Student: The target is an HTH arsR-type domain-containing protein: MDLKTATEIGKCLSNETRFQIMEWLKEPEKNFPPHETLKHFNDGVCVTYIQEKAGLSQSTISTYLTNMEKCGLLISTRHGKWSYLKRNENTIGKFIKFLK

The starting nanobody, numbered sequentially rather than by an antibody scheme, is: EVQLVESGGGLVQAGGSLRLFCAASGFDVSIGQMAWLRQAPGKRREWVAYIFKDGRTFYADSVRDRFTISRDNAKNTVSLQMNSLKPEDTAIYFCAARADPDDDDDPGGYPLDHWGQGTQVTVSS

The two are predicted to dock like this:
Amino acid sequence: MDLKTATEIGKCLSNETRFQIMEWLKEPEKNFPPHETLKHFNDGVCVTYIQEKAGLSQSTISTYLTNMEKCGLLISTRHGKWSYLKRNENTIGKFIKFLK
Amino acid sequence: EVQLVESGGGLVQAGGSLRLFCAASGFDVSIGQMAWLRQAPGKRREWVAYIFKDGRTFYADSVRDRFTISRDNAKNTVSLQMNSLKPEDTAIYFCAARADPDDDDDPGGYPLDHWGQGTQVTVSS
Repeated sequence: MDLKTATEIGKCLSNETRFQIMEWLKEPEKNFPPHETLKHFNDGVCVTYIQEKAGLSQSTISTYLTNMEKCGLLISTRHGKWSYLKRNENTIGKFIKFLK
Repeated sequence: EVQLVESGGGLVQAGGSLRLFCAASGFDVSIGQMAWLRQAPGKRREWVAYIFKDGRTFYADSVRDRFTISRDNAKNTVSLQMNSLKPEDTAIYFCAARADPDDDDDPGGYPLDHWGQGTQVTVSS
């Protein structure tokens, strides 16, 4: 991980809500209702559930999640019409190593 | 046109109980996902309880074992029984609905697109 990439991750985490989303996604079964059709959280949590828990506008949450994906903190997987988001543990591990 | 109208809010002392009702018109409560959410002063809106089309329920940790969501299909209503109320339960409570026009899609994918105007619950210590 280079300094530019680490700086972009730091910028992304400089918002309390984006930080809170990362914390909620550590334990999706605890923090979110079950998905009805996709009956697991292996590919993450549906965007709509994340928006509802955050309690912010759809445009604000969409911008936040897009930025978090672009900086490498989140992985997006599509099932049907909807995107599911989970933590990118590889990127998080590299960032922690960079800071040590 | 869909309308959701909450009722049953009010002032109650800590440890007391209150029942909220949500009356729906233009929407059949038996075919969608219904929810209660709340917004406390100075805080983000948070979900409280869901009731799914098949009757399964899911609760926020902060209200588990104290609150019960239920549905009366004959009256087209959803209710929230709130027991052992605490001052931190003080909020405006909203009824909301998510219609799933295609049963093939994950209900979590469609937004809560029908909202009531809310009812105030105030719990005094």

All structures and outcomes here are computed predictions, with no binding measurements behind them.

Does P107S/Y110A improve complementarity with the target?

Tutor: No, predicted binding is about the same, so the parent sequence stays. In CDR3, P107 rests against target E36, whereas serine only grazes target T37. A110 keeps tyrosine's contact with target W82 but loses its hydrogen bond to K81. Binder Q33 gains a hydrogen bond to target Y49, which may compensate.

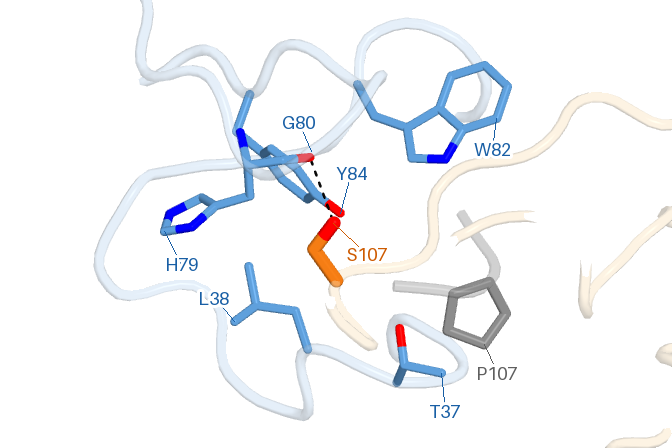
P107S near target T37, L38 and W82, with the old side chain gray, the new one orange and target residues blue. The close-ups each come from a single predicted structure, whose polar contacts are dashed; the text follows the consensus of the predictions, so the two can differ.

Student: Is F52W/R98K likely to hurt the interaction?

Tutor: Yes, it is predicted to hurt. In the parent sequence, CDR2's F52 lies against target P34, and CDR3's R98 forms a salt bridge with target E52. The candidate cannot be placed reliably. Tryptophan may be too bulky, or lysine too short, but their effects cannot be separated.

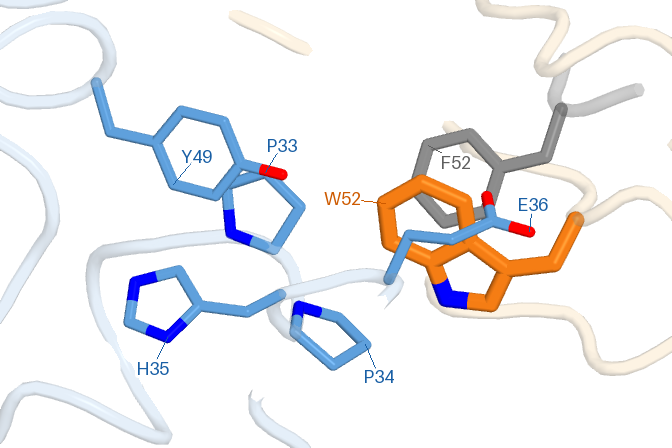
F52W beside target P33, P34 and E36.

Student: Is D54Y/G109F a favourable change for binding?

Tutor: No, the prediction is unfavourable. Replacing D54 in CDR2 removes a negative charge near target E36, which sounds helpful. However, G109 in CDR3 hydrogen-bonds through its backbone to target T48, and a phenyl ring may crowd that close approach. No dependable pose emerges to check this.

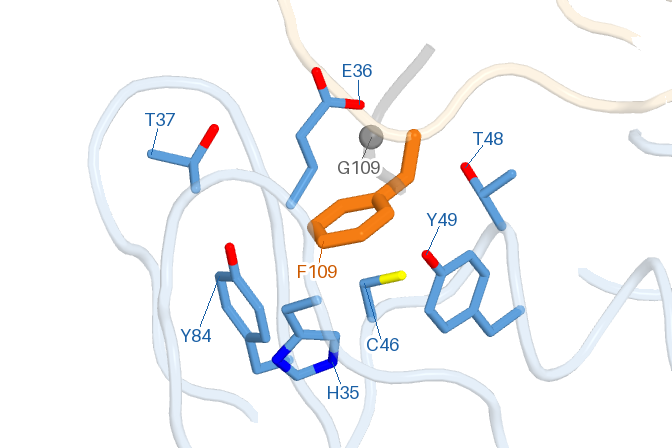
G109F among target C46, T48, Y49 and Y84.

Student: Should Q33E/L112P be considered a downgrade from the parent sequence?

Tutor: Yes, a predicted downgrade, with no clear binding arrangement. Q33 in CDR1 originally brushes target Y49, and L112 in CDR3 leans on target E52. Glutamate may be repelled by the target's nearby acids, while proline may distort the loop.

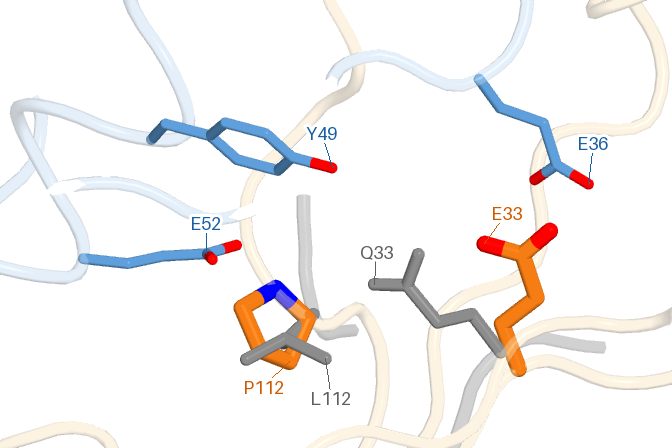
Q33E/L112P with target E36, Y49 and E52.

Student: Does Q33R/G108D improve the fit at the interface?

Tutor: Yes, predicted binding improves greatly, and this becomes the parent sequence. R33 turns a glancing contact with target Y49 into a hydrogen bond. In CDR3, G108's backbone bond to target T48 gives way to a network: D108 nestles against target H35, T37 and Y84, hydrogen-bonding to the backbone of E36, T37 and L38 and the side chains of T37 and Y84. A carboxylate suits a loop offering such donors, though this candidate isolates neither mutation. Binder D104 also gains a salt bridge with target K81.

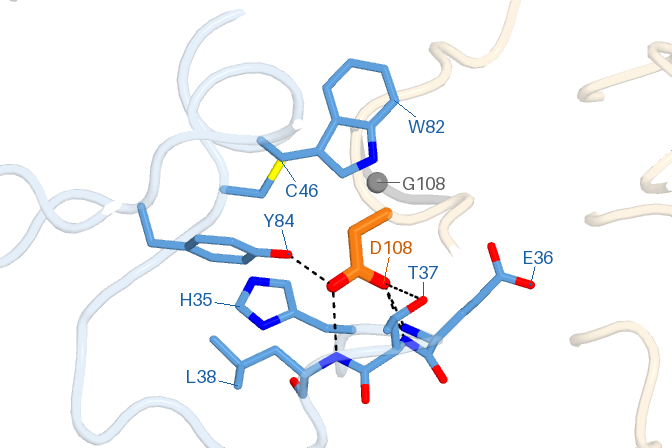
G108D beside target H35, E36, T37, L38 and Y84.

Student: Is R33G likely to weaken the interaction?

Tutor: Yes, binding is expected to suffer. The hydrogen bond to target Y49 disappears, and glycine scarcely reaches target E36. Since D108 is retained, arginine appears to contribute in its own right.

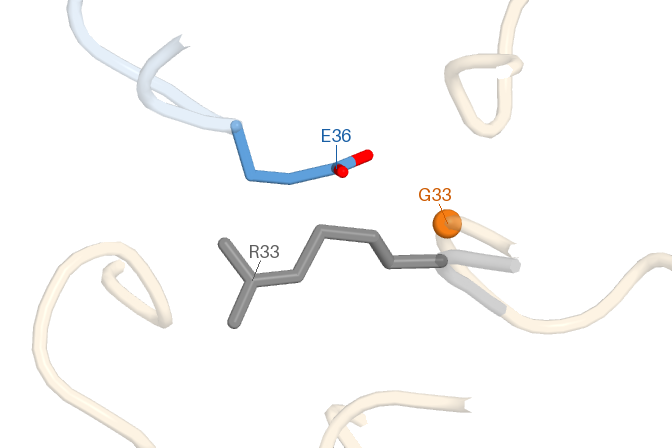
R33G near target E36.

Student: Would R56K/G109E be favourable?

Tutor: No, it is modelled as unfavourable. R56 in CDR2 sits near the like charge of target K39, while lysine makes no lasting contact. E109 keeps the backbone bond to target T48, touches C46, W82 and Y84, and hydrogen-bonds to Y84. However, binder framework residue R44 loses its packing with target W24, as does W47 with target F32 and P33. Accommodating glutamate may cost contacts elsewhere.

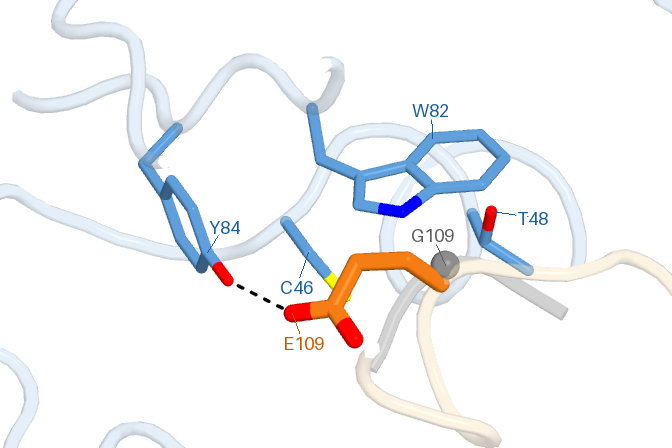
G109E among target C46, T48, W82 and Y84.

Student: Is the D108R/Y110A candidate a downgrade?

Tutor: Yes, a large predicted downgrade, with no trustworthy pose. It removes both the aspartate that grips the target's H35 to L38 loop and the tyrosine that bonds to target K81. Y110A is tolerated alongside P107S in the starting sequence, so suspicion falls mainly on the long, positive arginine.

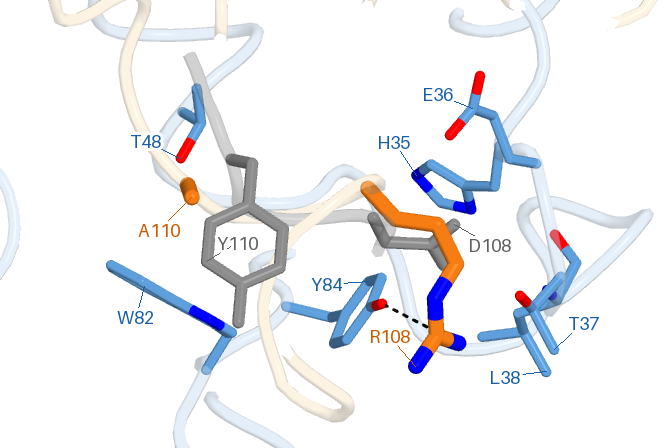
D108R/Y110A with target H35, T37, W82 and Y84.

Student: Does F58W improve complementarity?

Tutor: Yes, computed binding improves, and the mutation joins the parent sequence. Both rings at this CDR2 position cover target F32, P33 and P34, but the broader tryptophan probably fits that nonpolar patch more fully. Binder framework residue R45 also gains a hydrogen bond to the backbone of target E52.

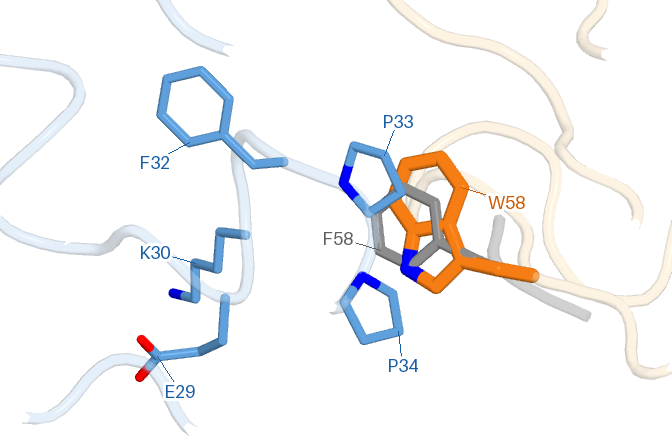
F58W against target F32, P33 and P34.

Student: Would R98S/D108M hurt the interaction?

Tutor: Yes, the prediction is that it hurts. Serine gives up R98's salt bridge with target E52 and its contact with Y49. M108 touches target H35 and Y49 but makes none of aspartate's hydrogen bonds. Binder R33 switches its salt bridge from target E36 to E52, apparently without making up the loss.

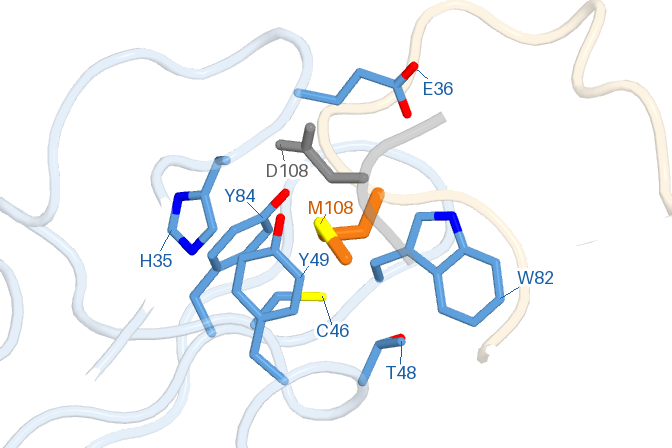
D108M near target H35, E36, Y49 and Y84.

Student: Is R33S/D108N favourable for binding?

Tutor: No, it is predicted to be unfavourable. S33 offers target E36 a hydrogen bond in place of arginine's salt bridge. N108 still bonds to the backbone of target E36 and adds a bond to Y49, but loses those to T37, L38 and Y84. Either missing charge could matter.

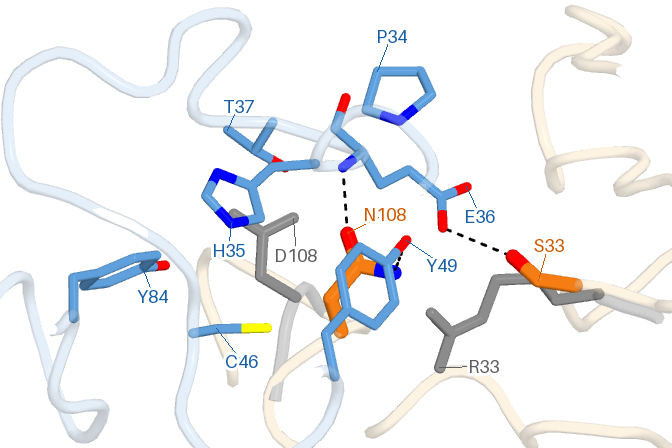
R33S/D108N with target H35, E36, T37 and Y49.

Student: Does P107K/D108N count as a downgrade from the parent sequence?

Tutor: Yes, a computed downgrade. K107 trades proline's packing against target E36 for a faint touch on T37. N108 keeps much of the network here, but loses the backbone bond to target L38. Asparagine replaces an accepting oxygen with a donor group, which may explain why both candidates carrying it fall behind.

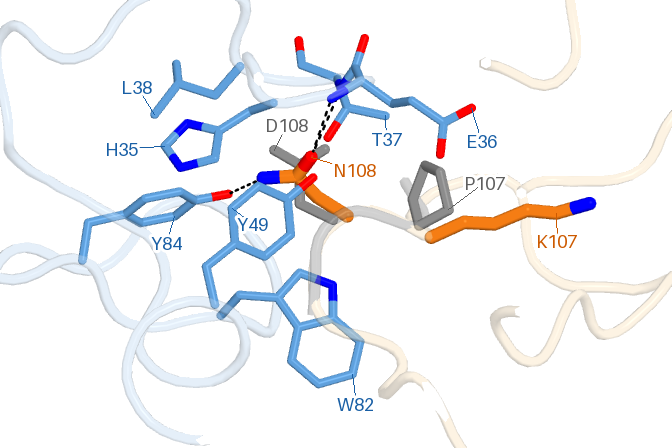
P107K/D108N beside target E36, T37, L38 and Y84.

Student: Does Y110P/D113Q make the interface more complementary?

Tutor: No, predicted binding worsens sharply. P110 still meets target W82 but loses the hydrogen bond to K81, and binder D104 and D106 lose their hold on target K81 too. Neither residue at CDR3 position 113 has a steady target contact. Given the earlier tolerance of alanine at 110, proline may be reshaping the loop, although D113Q could act indirectly.

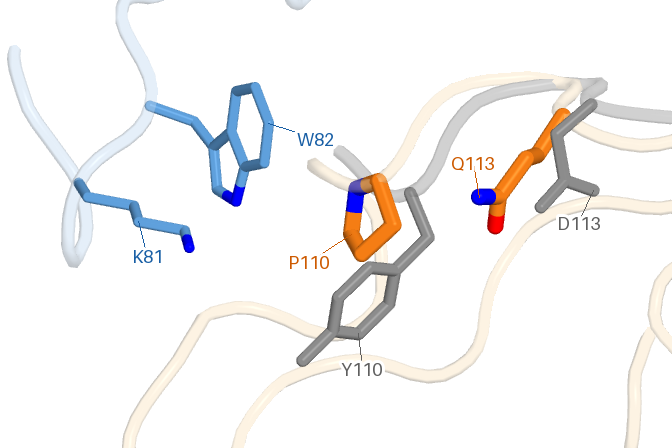
Y110P/D113Q with target K81 and W82.

Student: Is F52Y/P107S likely to harm binding?

Tutor: No, it is predicted to help, and both mutations enter the parent sequence. Y52 preserves the ring's contacts with target P34 and E36 and adds a hydrogen bond to the P34 backbone. S107 exchanges packing against target E36 for a bond from its own backbone to T37, while binder D106 gains one to target W82. Either mutation may supply the benefit.

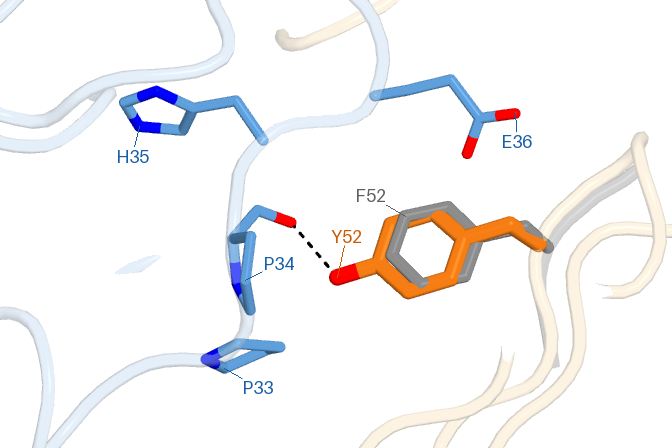
F52Y beside target P33, P34, H35 and E36.

Student: Is R33N/L112I a favourable change?

Tutor: No, it is strongly unfavourable in the prediction. N33 hydrogen-bonds to target E36, where arginine packs against it. I112 retains leucine's packing and backbone bond with target E52, and binder K53 even gains a salt bridge with target E36. These contacts do not explain the drop.

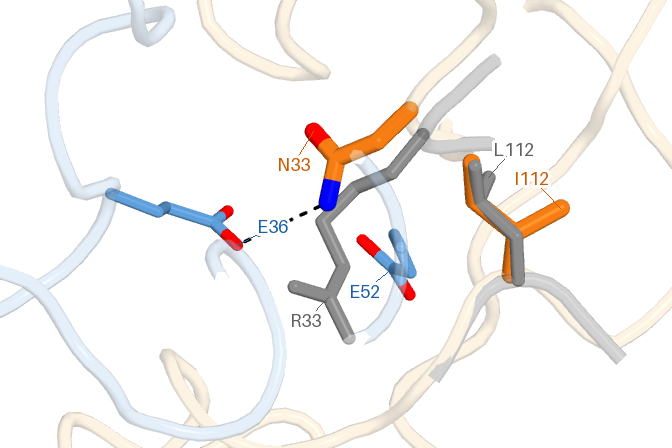
R33N/L112I with target E36 and E52.

Student: Should D105V/G109W be considered a downgrade?

Tutor: Yes, a severe predicted downgrade. In the parent sequence, these CDR3 residues bond through their backbones, D105 to target T37 and G109 to target T48. The candidate has no convincing placement. As with phenylalanine and glutamate at 109, limited room is a plausible cause, though each comes with another mutation.

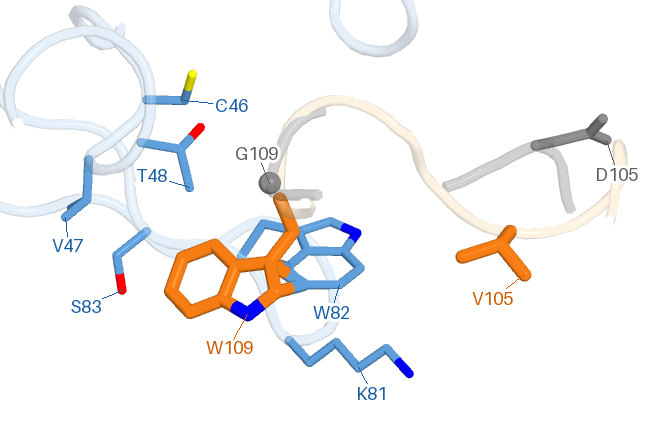
D105V/G109W near target C46, T48, K81 and W82.

Student: Does D108I improve complementarity?

Tutor: No, modelled binding is far worse, and the pose becomes uncertain. Isoleucine's branched, nonpolar side chain cannot reproduce aspartate's hydrogen bonds to target E36, T37, L38 and Y84. As a lone mutation, it gives the most direct evidence for the importance of D108.

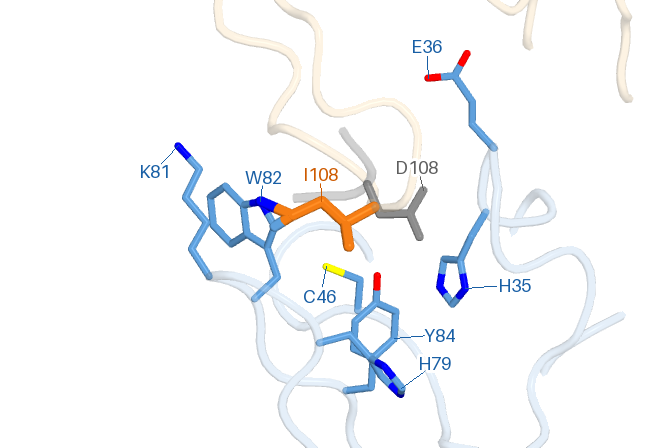
D108I among target H35, E36, W82 and Y84.

Student: Which candidate is best overall?

Tutor: The one carrying Q33R/F52Y/F58W/P107S/G108D. It is predicted to bind far better than the starting nanobody, with moderate confidence in its interface. Its sequence is: EVQLVESGGGLVQAGGSLRLFCAASGFDVSIGRMAWLRQAPGKRREWVAYIYKDGRTWYADSVRDRFTISRDNAKNTVSLQMNSLKPEDTAIYFCAARADPDDDDDSDGYPLDHWGQGTQVTVSS

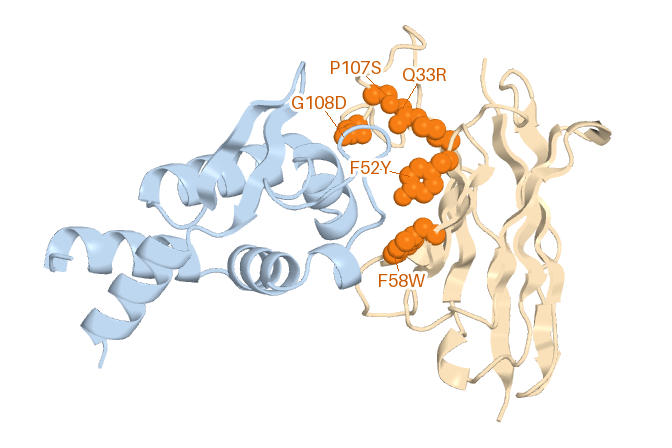
The final complex, with the target pale blue, the binder pale orange and side chains that differ from the start as orange spheres.

Student: What does this target want from a binder?

Tutor: The predictions favour aspartate at binder position 108, where a short, charged acceptor engages the target's E36 to L38 backbone and Y84. They also favour arginine at 33, near target E36, and tryptophan at 58, over target F32, P33 and P34. Tyrosine at 52 and serine at 107 help as a pair, adding hydrogen bonds along the same target loop.

With less certainty, because the evidence comes from paired mutations, they favour keeping binder R98 and L112 against target E52, and glycine at 109 beside target T48. They argue against neutral or positive residues at 108, shorter side chains at 33, bulk at 109, and proline at 110 or 112.